# Questions about a nanobody against PsbP C-terminal domain-containing protein

Target, PsbP C-terminal domain-containing protein from Flavobacterium: MPLRFLFLAFIISFSAQAQISVSYSEKQDKTILFYKVKGIDSVKIPGKWDEDVRDLTKAFYLKKDDKHIAFRIDPKKKKYATDCLKSYVSDKTKSLKSWKYDLLSTDGSTYQLYKVTSERHPDFNQVAILACRGEYTYNIIAYGPADDAAKSQFLIDLFQQITP
Starting binder, a nanobody: DVQLVESGGGLVQPGGSLRLSCAASESISDYIEMAWYRQGPGEQRELVAVILGVFYREYADSVKGRFTISRDNAKNMVYLLMSNLRPEDTAVYYCNRDEEDPWGQGTQVTVSS

Predicted structure:
């Protein structure tokens, strides 16, 4: 049965592309983000969020009304081993000519929350949480019409709900 | 630092199309901005298109409706799809993040009149 072997070859390639998925639980009124990678459990966010842009890697791009979230969890890189939060934040907030990272808040050890702006792109501003916890780094971004305090609280609440 | 290598340029007739590619030596998924620039003979380098995140796109007025910027974070690639090319689009095209040094060698696009 030569056709069955061809399908198996395609399935292997397809499985490598389908490492993440999104679903909505009506019962819980939560959107569930599935990382199909060992060591990361599902992530649940309140409400019904739609996929904004499909990315077949490890990043979620979600929208609800005029709100947008980009959501990425990665294994901690070796270079972050000694002081993960400090090293990761230093790496991710490196100065650029037009982009500014302004610290909004931190819990001191796990995360830092940033306002991210550009003079060249004044309508594209966002709040980002950068975090290290356990064996993972987190980069979670919110943008849309809500003010910085609302975005900040949403990101902090979301990060605290994540169980790796 | 990140190495950026442009490719896909060539000679094309007016009204033709090309797809430029920019390969990055490391992950660009965390970069807020990636952009394409061009420099014509005797001209200064000018911004052509920018992608912010994965879905916000801005274009120079001269290329709106004809050019499309995109990125594929899984492959560490940025693209510029150029359609309905005109002789004035003739230039060396560069990809870059926020005008940071160093620049790549670029890729030549020549639109024959």
């Amino acid at each position: 049965m030569p056709l069955r072997f061809l399908f198996l070859a395609f399935i292997i390639s397809f499985s490598a592309q389908a490492q993440i998925s999104v679903s909505y639980s009506e019962k819980q009124d939560k959107t569930i983000l599935f990382y199909k990678v060992k060591g990361i459990d599902s992530v649940k966010i309140p409400g019904k969020w739609d996929e904004d842009v499909r990315d077949l890697t490890k990043a979620f791009y979600l929208k609800k009304d005029d709100k947008h979230i980009a959501f990425r969890i990665d294994p901690k890189k070796k270079k972050y081993a000694t002081d993960c939060l400090k090293s990761y934040v230093s790496d991710k907030t490196k100065s650029l000519k037009s982009w500014k990272y302004d610290l909004l808040s931190t819990d001191g050890s796990t995360y830092q929350l940033y306002k991210v702006t550009s003079e060249r792109h004044p309508d594209f501003n966002q709040v980002a949480i950068l975090a290290c916890r356990g064996e993972y780094t987190y980069n979670i971004i919110a943008y849309g019409p809500a003010d910085d305090a609302a975005k900040s609280q949403f990101l902090i609440d979301l990060f605290q709900q994540i169980t790796p | 630092d990140v190495q950026l290598v442009e490719s896909g340029g060539g000679l094309v007739q007016p009204g033709g199309s090309l797809r430029l590619s920019c390969a990055a030596s490391e992950s660009i998924s965390d970069y807020i901005e990636m952009a394409w620039y061009r420099q014509g003979p005797g001209e200064q380098r000018e911004l052509v298109a920018v992608i912010l995140g994965v879905f916000y796109r801005e274009y120079a007025d001269s290329v709106k409706g004809r050019f499309t910027i995109s990125r594929d974070n899984a492959k560490n690639m940025v693209y510029l799809l150029m359609s309905n090319l005109r002789p004035e689009d003739t230039a060396v095209y560069y990809c870059n993040r926020d005008e940071e040094d160093p620049w790549g060698q670029g890729t030549q696009v020549t639109v024959s009149s």

Structures and binding changes here are all computed, by a model that scores predicted interfaces; none is measured.

## I32->Q

I32->Q in the binder's CDR1: keep or toss, binding-wise?

Prediction: Toss; binding worsens by a large margin, and the starting design remains the parent. The binder's I32 rests against W99 and F124 of the target, two aromatic residues. Q32 has no reliably modelled position there. The likely reason is polarity: an amide is a poor stand-in for a greasy side chain beside aromatic rings.

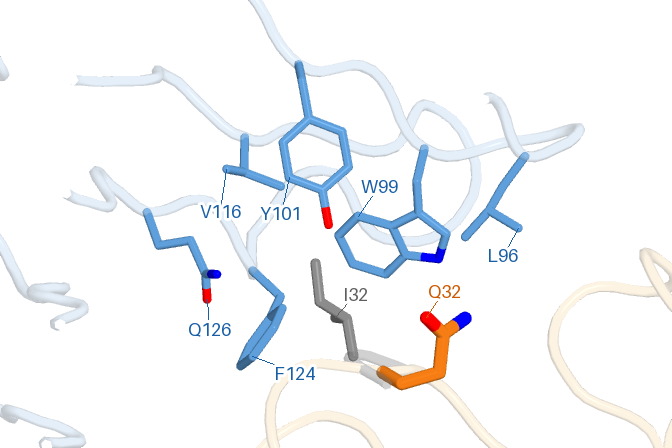
Close-up of I32->Q laid onto the earlier design's pose, with the old side chain gray, the new one orange, and target residues L96, W99, Y101, V116, F124 and Q126 blue. Each close-up shows one of several predicted models, with close polar atoms joined by dashes; the text counts only contacts that most of the models share.

## G53->M

Would the G53->M variant, changed in CDR2, bind the target less well than the parent?

Prediction: No, it would bind better, and it becomes the new parent. G53 has no side chain and makes only slight contact with the target's F124. M53 reaches Y61, F124 and Y143, and elsewhere the binder's E99 gains a salt bridge with K97. A long, nonpolar side chain probably suits this largely aromatic patch.

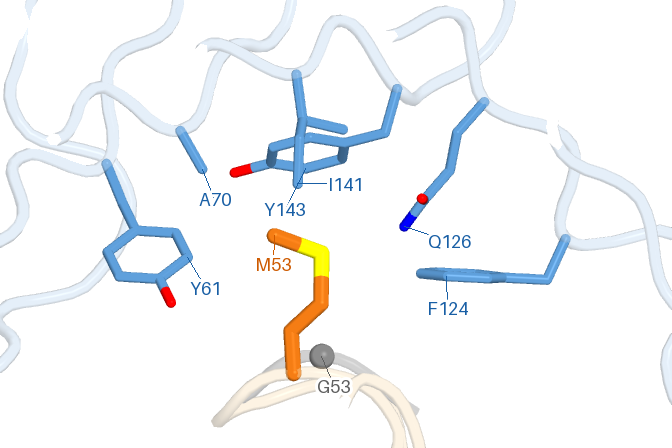
Close-up of G53->M with target residues Y61, A70, F124, Q126, I141 and Y143.

## L52->Y, Y56->V, E58->N

Do L52->Y, Y56->V and E58->N, all in CDR2, help or hurt when made together?

Prediction: They help, and the triple mutant is the next parent. Y52 keeps L52's contacts with W99, H121 and F124 and adds packing and a hydrogen bond to Q126. V56 keeps Y56's contact with F124 and adds H121. N58 gives up E58's hydrogen bond to H121 for one to the backbone of R120. There are costs too: the binder's I32 loses W99, and D30 trades a salt bridge with K92 for one with K58. Y52 can offer both a ring and a polar group, which may help, but this round cannot divide the credit among the three.

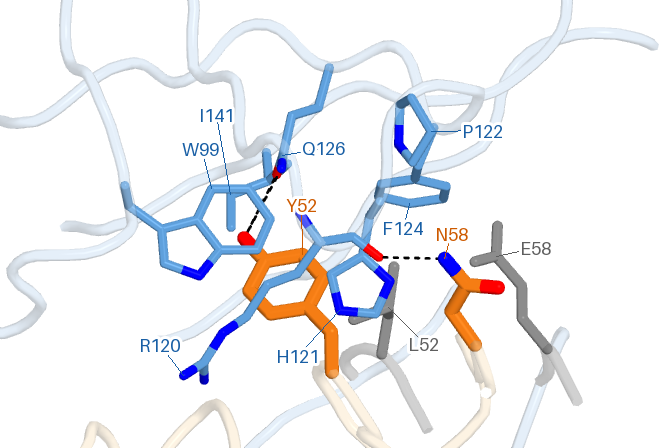
Close-up of L52->Y and E58->N with target residues W99, R120, H121, P122, F124, Q126 and I141.

## Y52->R

So if I introduce Y52->R, does binding go down?

Prediction: Yes, it drops a long way, and the parent stays. The contacts explain little of this. R52 still packs on W99, H121, F124 and Q126 and still hydrogen-bonds to Q126; the only listed loss is the contact between the binder's F55 and F124. Perhaps a charged chain is simply a worse partner than an aromatic ring for W99 and F124.

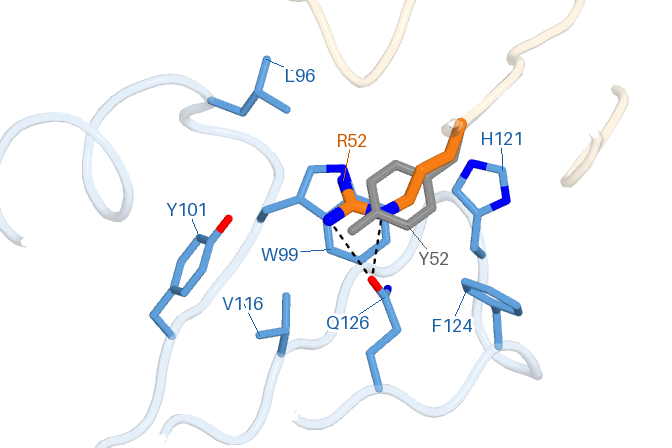
Close-up of Y52->R with target residues L96, W99, Y101, V116, H121, F124 and Q126.

## V50->W

I'd be very thankful if you could tell me whether the V50->W variant, in CDR2, loses or gains affinity relative to the parent.

Prediction: It loses affinity, so the parent is unchanged. This is surprising on contacts alone. W50 still packs on R120 and H121, as V50 does, and adds a hydrogen bond to the backbone of R120, while the binder's N58 gains one to H121. The contacts do not explain the loss; the much larger side chain may be crowded here.

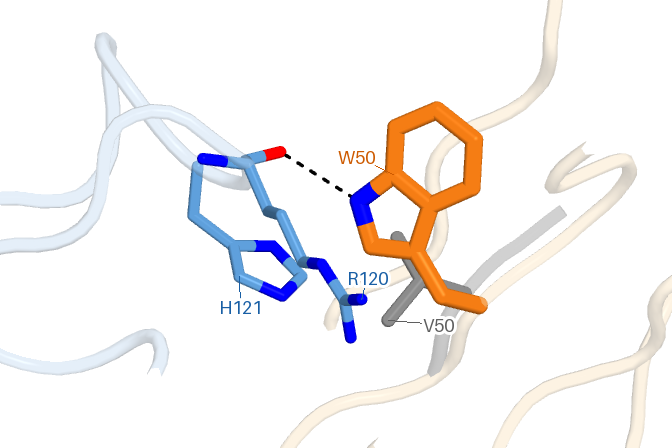
Close-up of V50->W with target residues R120 and H121.

## V50->Q

Is binding to the target diminished in the V50->Q variant?

Prediction: Yes, strongly diminished, and the mutation is dropped. Q50 itself still packs on R120 and H121. The losses are at its neighbors: the binder's E33 gives up W99 and its salt bridge with R120, and Y52 gives up H121. E99 gains a backbone hydrogen bond to K97. A polar side chain seems less suited to this spot than compact, nonpolar valine.

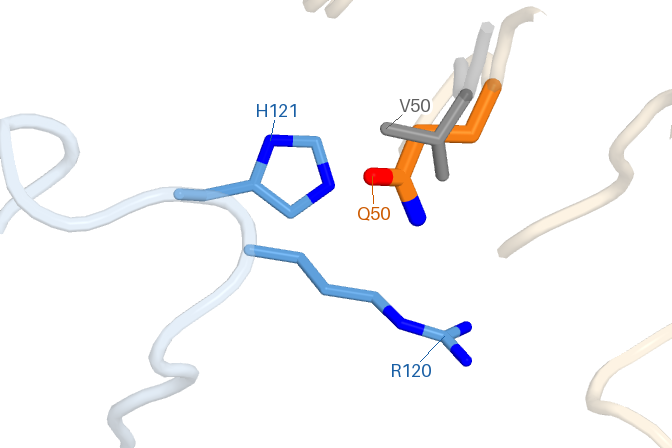
Close-up of V50->Q with target residues R120 and H121.

## M53->L, V56->Y, N58->E

M53->L, V56->Y and N58->E together: keep or toss, binding-wise?

Prediction: Toss; binding worsens greatly, and the parent stays. M53 packs on Y61, A70, F124 and I141, but L53 holds only Y61. Y56 keeps F124 and loses H121. E58 packs on H121 and gives up N58's hydrogen bond to the backbone of R120. The binder's I32 does regain W99. Leucine's shorter reach may contribute, though the three mutations share the blame.

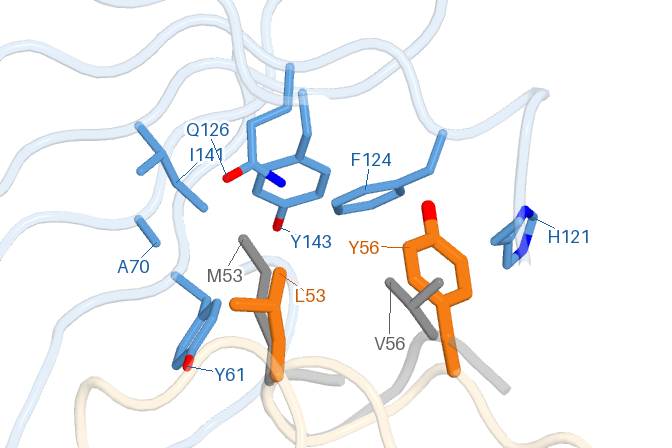
Close-up of M53->L and V56->Y with target residues Y61, A70, H121, F124, Q126, I141 and Y143.

## M53->G

Would the M53->G variant, which restores the starting glycine, bind the target less well than the parent?

Prediction: Yes, much less well, so M53 stays. Glycine has no side chain to replace methionine's contacts with Y61, A70, F124 and I141, and the model cannot place G53 with confidence. This round tests position 53 alone, and losing that nonpolar reach is the likely cause.

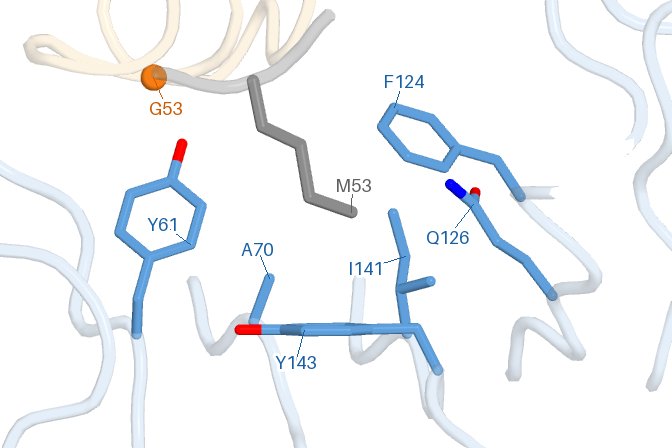
Close-up of M53->G with target residues Y61, A70, F124, Q126, I141 and Y143.

## Y31->F

Does Y31->F, in CDR1, help or hurt?

Prediction: It helps, and this variant becomes the parent. Y31 has no lasting contact with the target, whereas F31 packs on A59, A70, F71, R72, N139 and I141. Nearby, the binder's S27 gains a hydrogen bond to K58. D30 gains A59 and a hydrogen bond to Y61 but loses salt bridges with K58 and R72. The two side chains differ by one hydroxyl, and shedding it plausibly suits a mostly nonpolar surface.

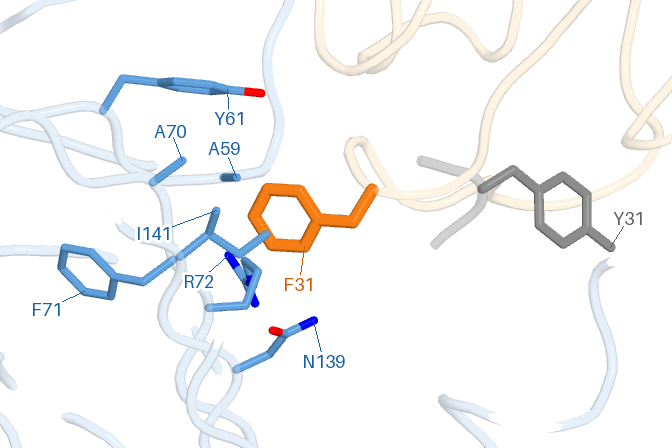
Close-up of Y31->F, the old binder laid onto the new pose, with target residues A59, Y61, A70, F71, R72, N139 and I141.

## V56->N

So if I introduce V56->N, does binding go down?

Prediction: Yes, it falls sharply, and V56 is retained. N56 keeps F124 and swaps packing on H121 for a hydrogen bond to it. Meanwhile S27 loses its bond to K58, and D30 loses A59 and its bond to Y61, though D30 gains a salt bridge with R72. The new hydrogen bond apparently does not repay the loss of a nonpolar side chain.

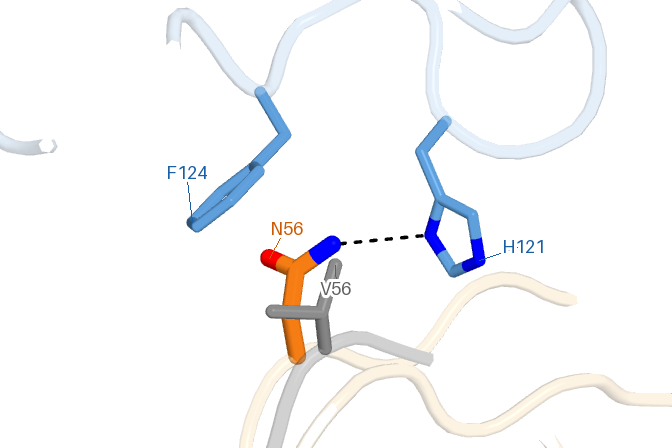
Close-up of V56->N with target residues H121 and F124.

## V54->L

I'd be very thankful if you could tell me whether the V54->L variant, in CDR2, loses or gains affinity relative to the parent.

Prediction: It loses a great deal of affinity, and the parent stands. V54 packs on V53 and T57 of the target. L54 instead packs on Y61, A70 and I141 and adds a backbone hydrogen bond to Y61. The binder's F31 loses R72, while D98 gains a salt bridge with R120. The contact list looks no poorer, so it does not explain the drop; the added bulk may fit badly where F31 and M53 already pack.

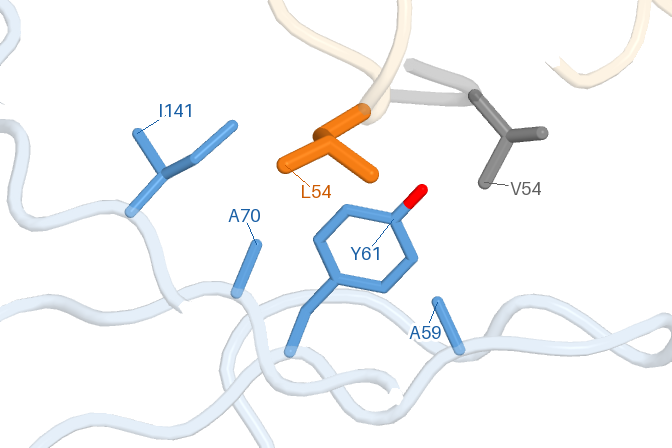
Close-up of V54->L, the old binder laid onto the new pose, with target residues A59, Y61, A70 and I141.

## Y52->F, V56->W, D98->M

Is binding to the target diminished when Y52->F, V56->W and D98->M (the last in CDR3) are combined?

Prediction: Yes, heavily diminished, and none is carried forward. F52 loses H121 and the hydrogen bond to Q126. W56 adds contact with D123 and a hydrogen bond to H121. M98 packs on S98 and R120 but loses D98's hydrogen bonds to K97 and S98. Methionine cannot replace those polar links, a plausible part of the loss, but the round does not separate the three.

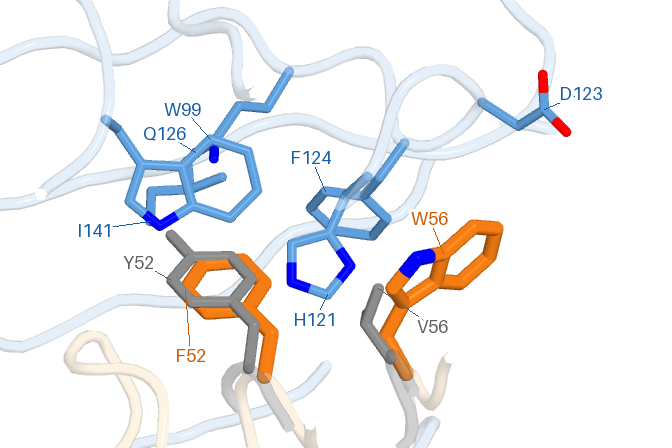
Close-up of Y52->F and V56->W with target residues W99, H121, D123, F124, Q126 and I141.

## D98->G

D98->G: keep or toss, binding-wise?

Prediction: Toss; binding is far worse, and D98 remains. D98 packs on L96 and K97 and hydrogen-bonds to S98 and to the backbone of K97 and S98. G98 has no lasting contact with the target; the binder's E33 gains W99, which does not make up for it. With only this position changed, the missing acidic side chain is the likely reason.

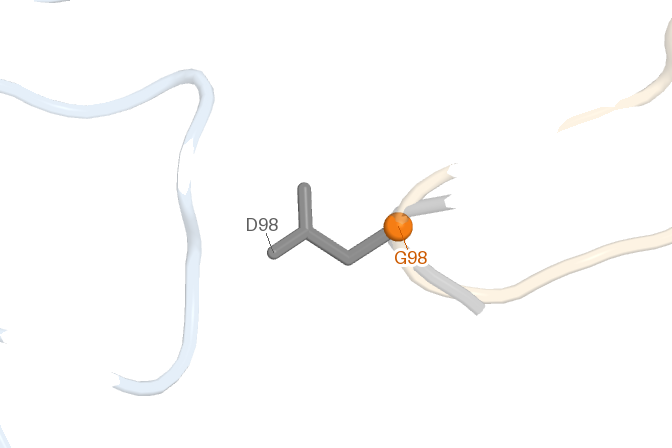
Close-up of D98->G, the old binder laid onto the new pose, with no target residue close enough to be drawn.

## D30->N, Y52->F, M53->P

Would a variant carrying D30->N, Y52->F and M53->P bind the target less well than the parent?

Prediction: Yes, far less well, and the parent is kept. None of the three new residues can be placed reliably, so the contacts that D30, Y52 and M53 make have no dependable replacement. Proline is shorter and more rigid than methionine, which may matter, but no single mutation can be blamed.

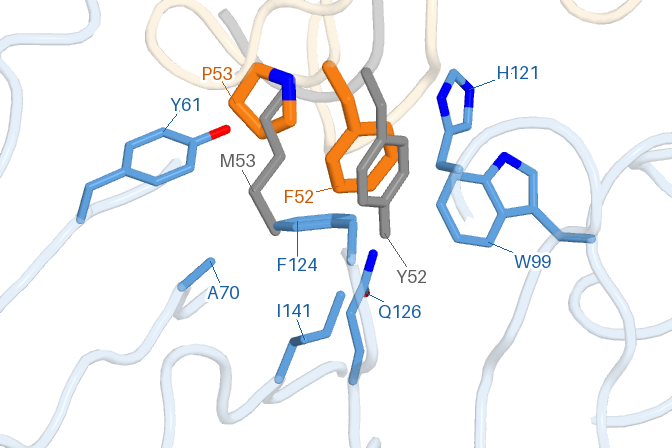
Close-up of Y52->F and M53->P with target residues Y61, A70, W99, H121, F124, Q126 and I141.

## D30->Y

Does D30->Y, in CDR1, help or hurt?

Prediction: It hurts badly, and D30 stays. D30 packs on T57, A59 and Y61 and hydrogen-bonds to Y61 and the backbone of K58. Y30 packs on K58, A59 and R72 but makes neither bond. The binder's F31 also loses R72, and V54 loses T57. A bulky ring seems a poor substitute for a small, charged side chain here.

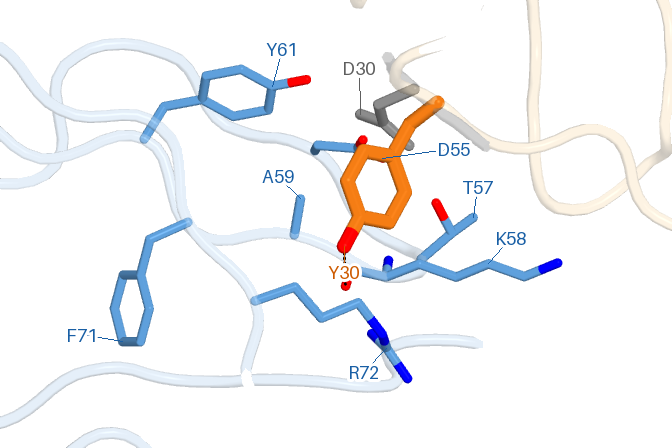
Close-up of D30->Y with target residues D55, T57, K58, A59, Y61, F71 and R72.

## E99->L

So if I introduce E99->L, in CDR3, does binding go down?

Prediction: Yes, it drops, and the parent is unchanged. E99 forms a salt bridge with R120; L99 only grazes K97 and R120. S27 also loses its hydrogen bond to K58. Leucine has no charge to offer a basic target residue, which probably accounts for some of the loss.

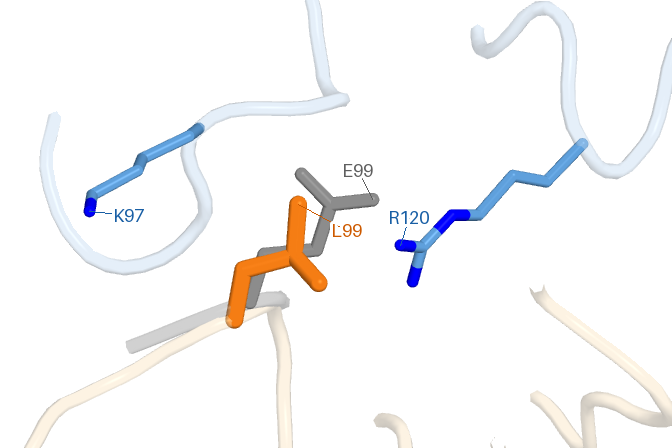
Close-up of E99->L with target residues K97 and R120.

## The best design

Which design comes out on top?

Prediction: The Y31->F variant, which also carries G53->M, L52->Y, Y56->V and E58->N. It is expected to bind far better than the starting design.

Final binder: DVQLVESGGGLVQPGGSLRLSCAASESISDFIEMAWYRQGPGEQRELVAVIYMVFVRNYADSVKGRFTISRDNAKNMVYLLMSNLRPEDTAVYYCNRDEEDPWGQGTQVTVSS

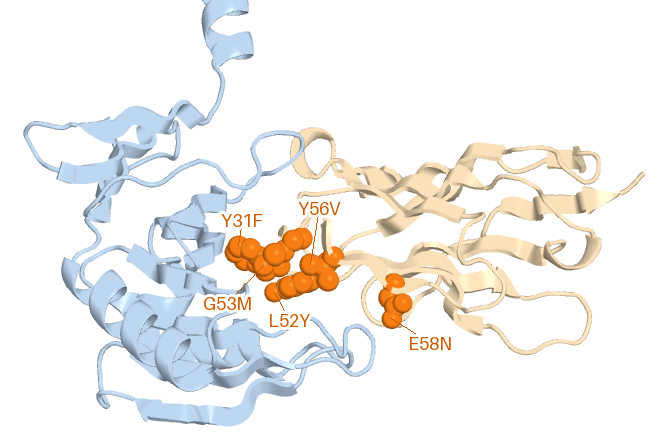
The whole final complex, target pale blue and binder pale orange, with the side chains that differ from the start as orange spheres.

## What this target wants from a binder

What do the predictions favor?

They favor nonpolar side chains at 31 and 53: F31 over tyrosine, and a long methionine at 53 over glycine, both near A70 and I141. I32 also looks better than glutamine, though only the starting design tests it. At 50, 54 and 56, valine is favored. Extra bulk at 50 or 54 and polar side chains at 50 or 56 are best avoided, even when they add contacts.

At 52, tyrosine is clearly favored over arginine; its advantage over leucine or phenylalanine is less certain, because those changes came in groups. The same doubt covers N58.

Acidic side chains are favored at 30, 98 and 99, where they meet Y61 and K58, the K97–S98 stretch, and R120. The broader lesson is to match each patch's chemistry, and not to trust a longer contact list by itself.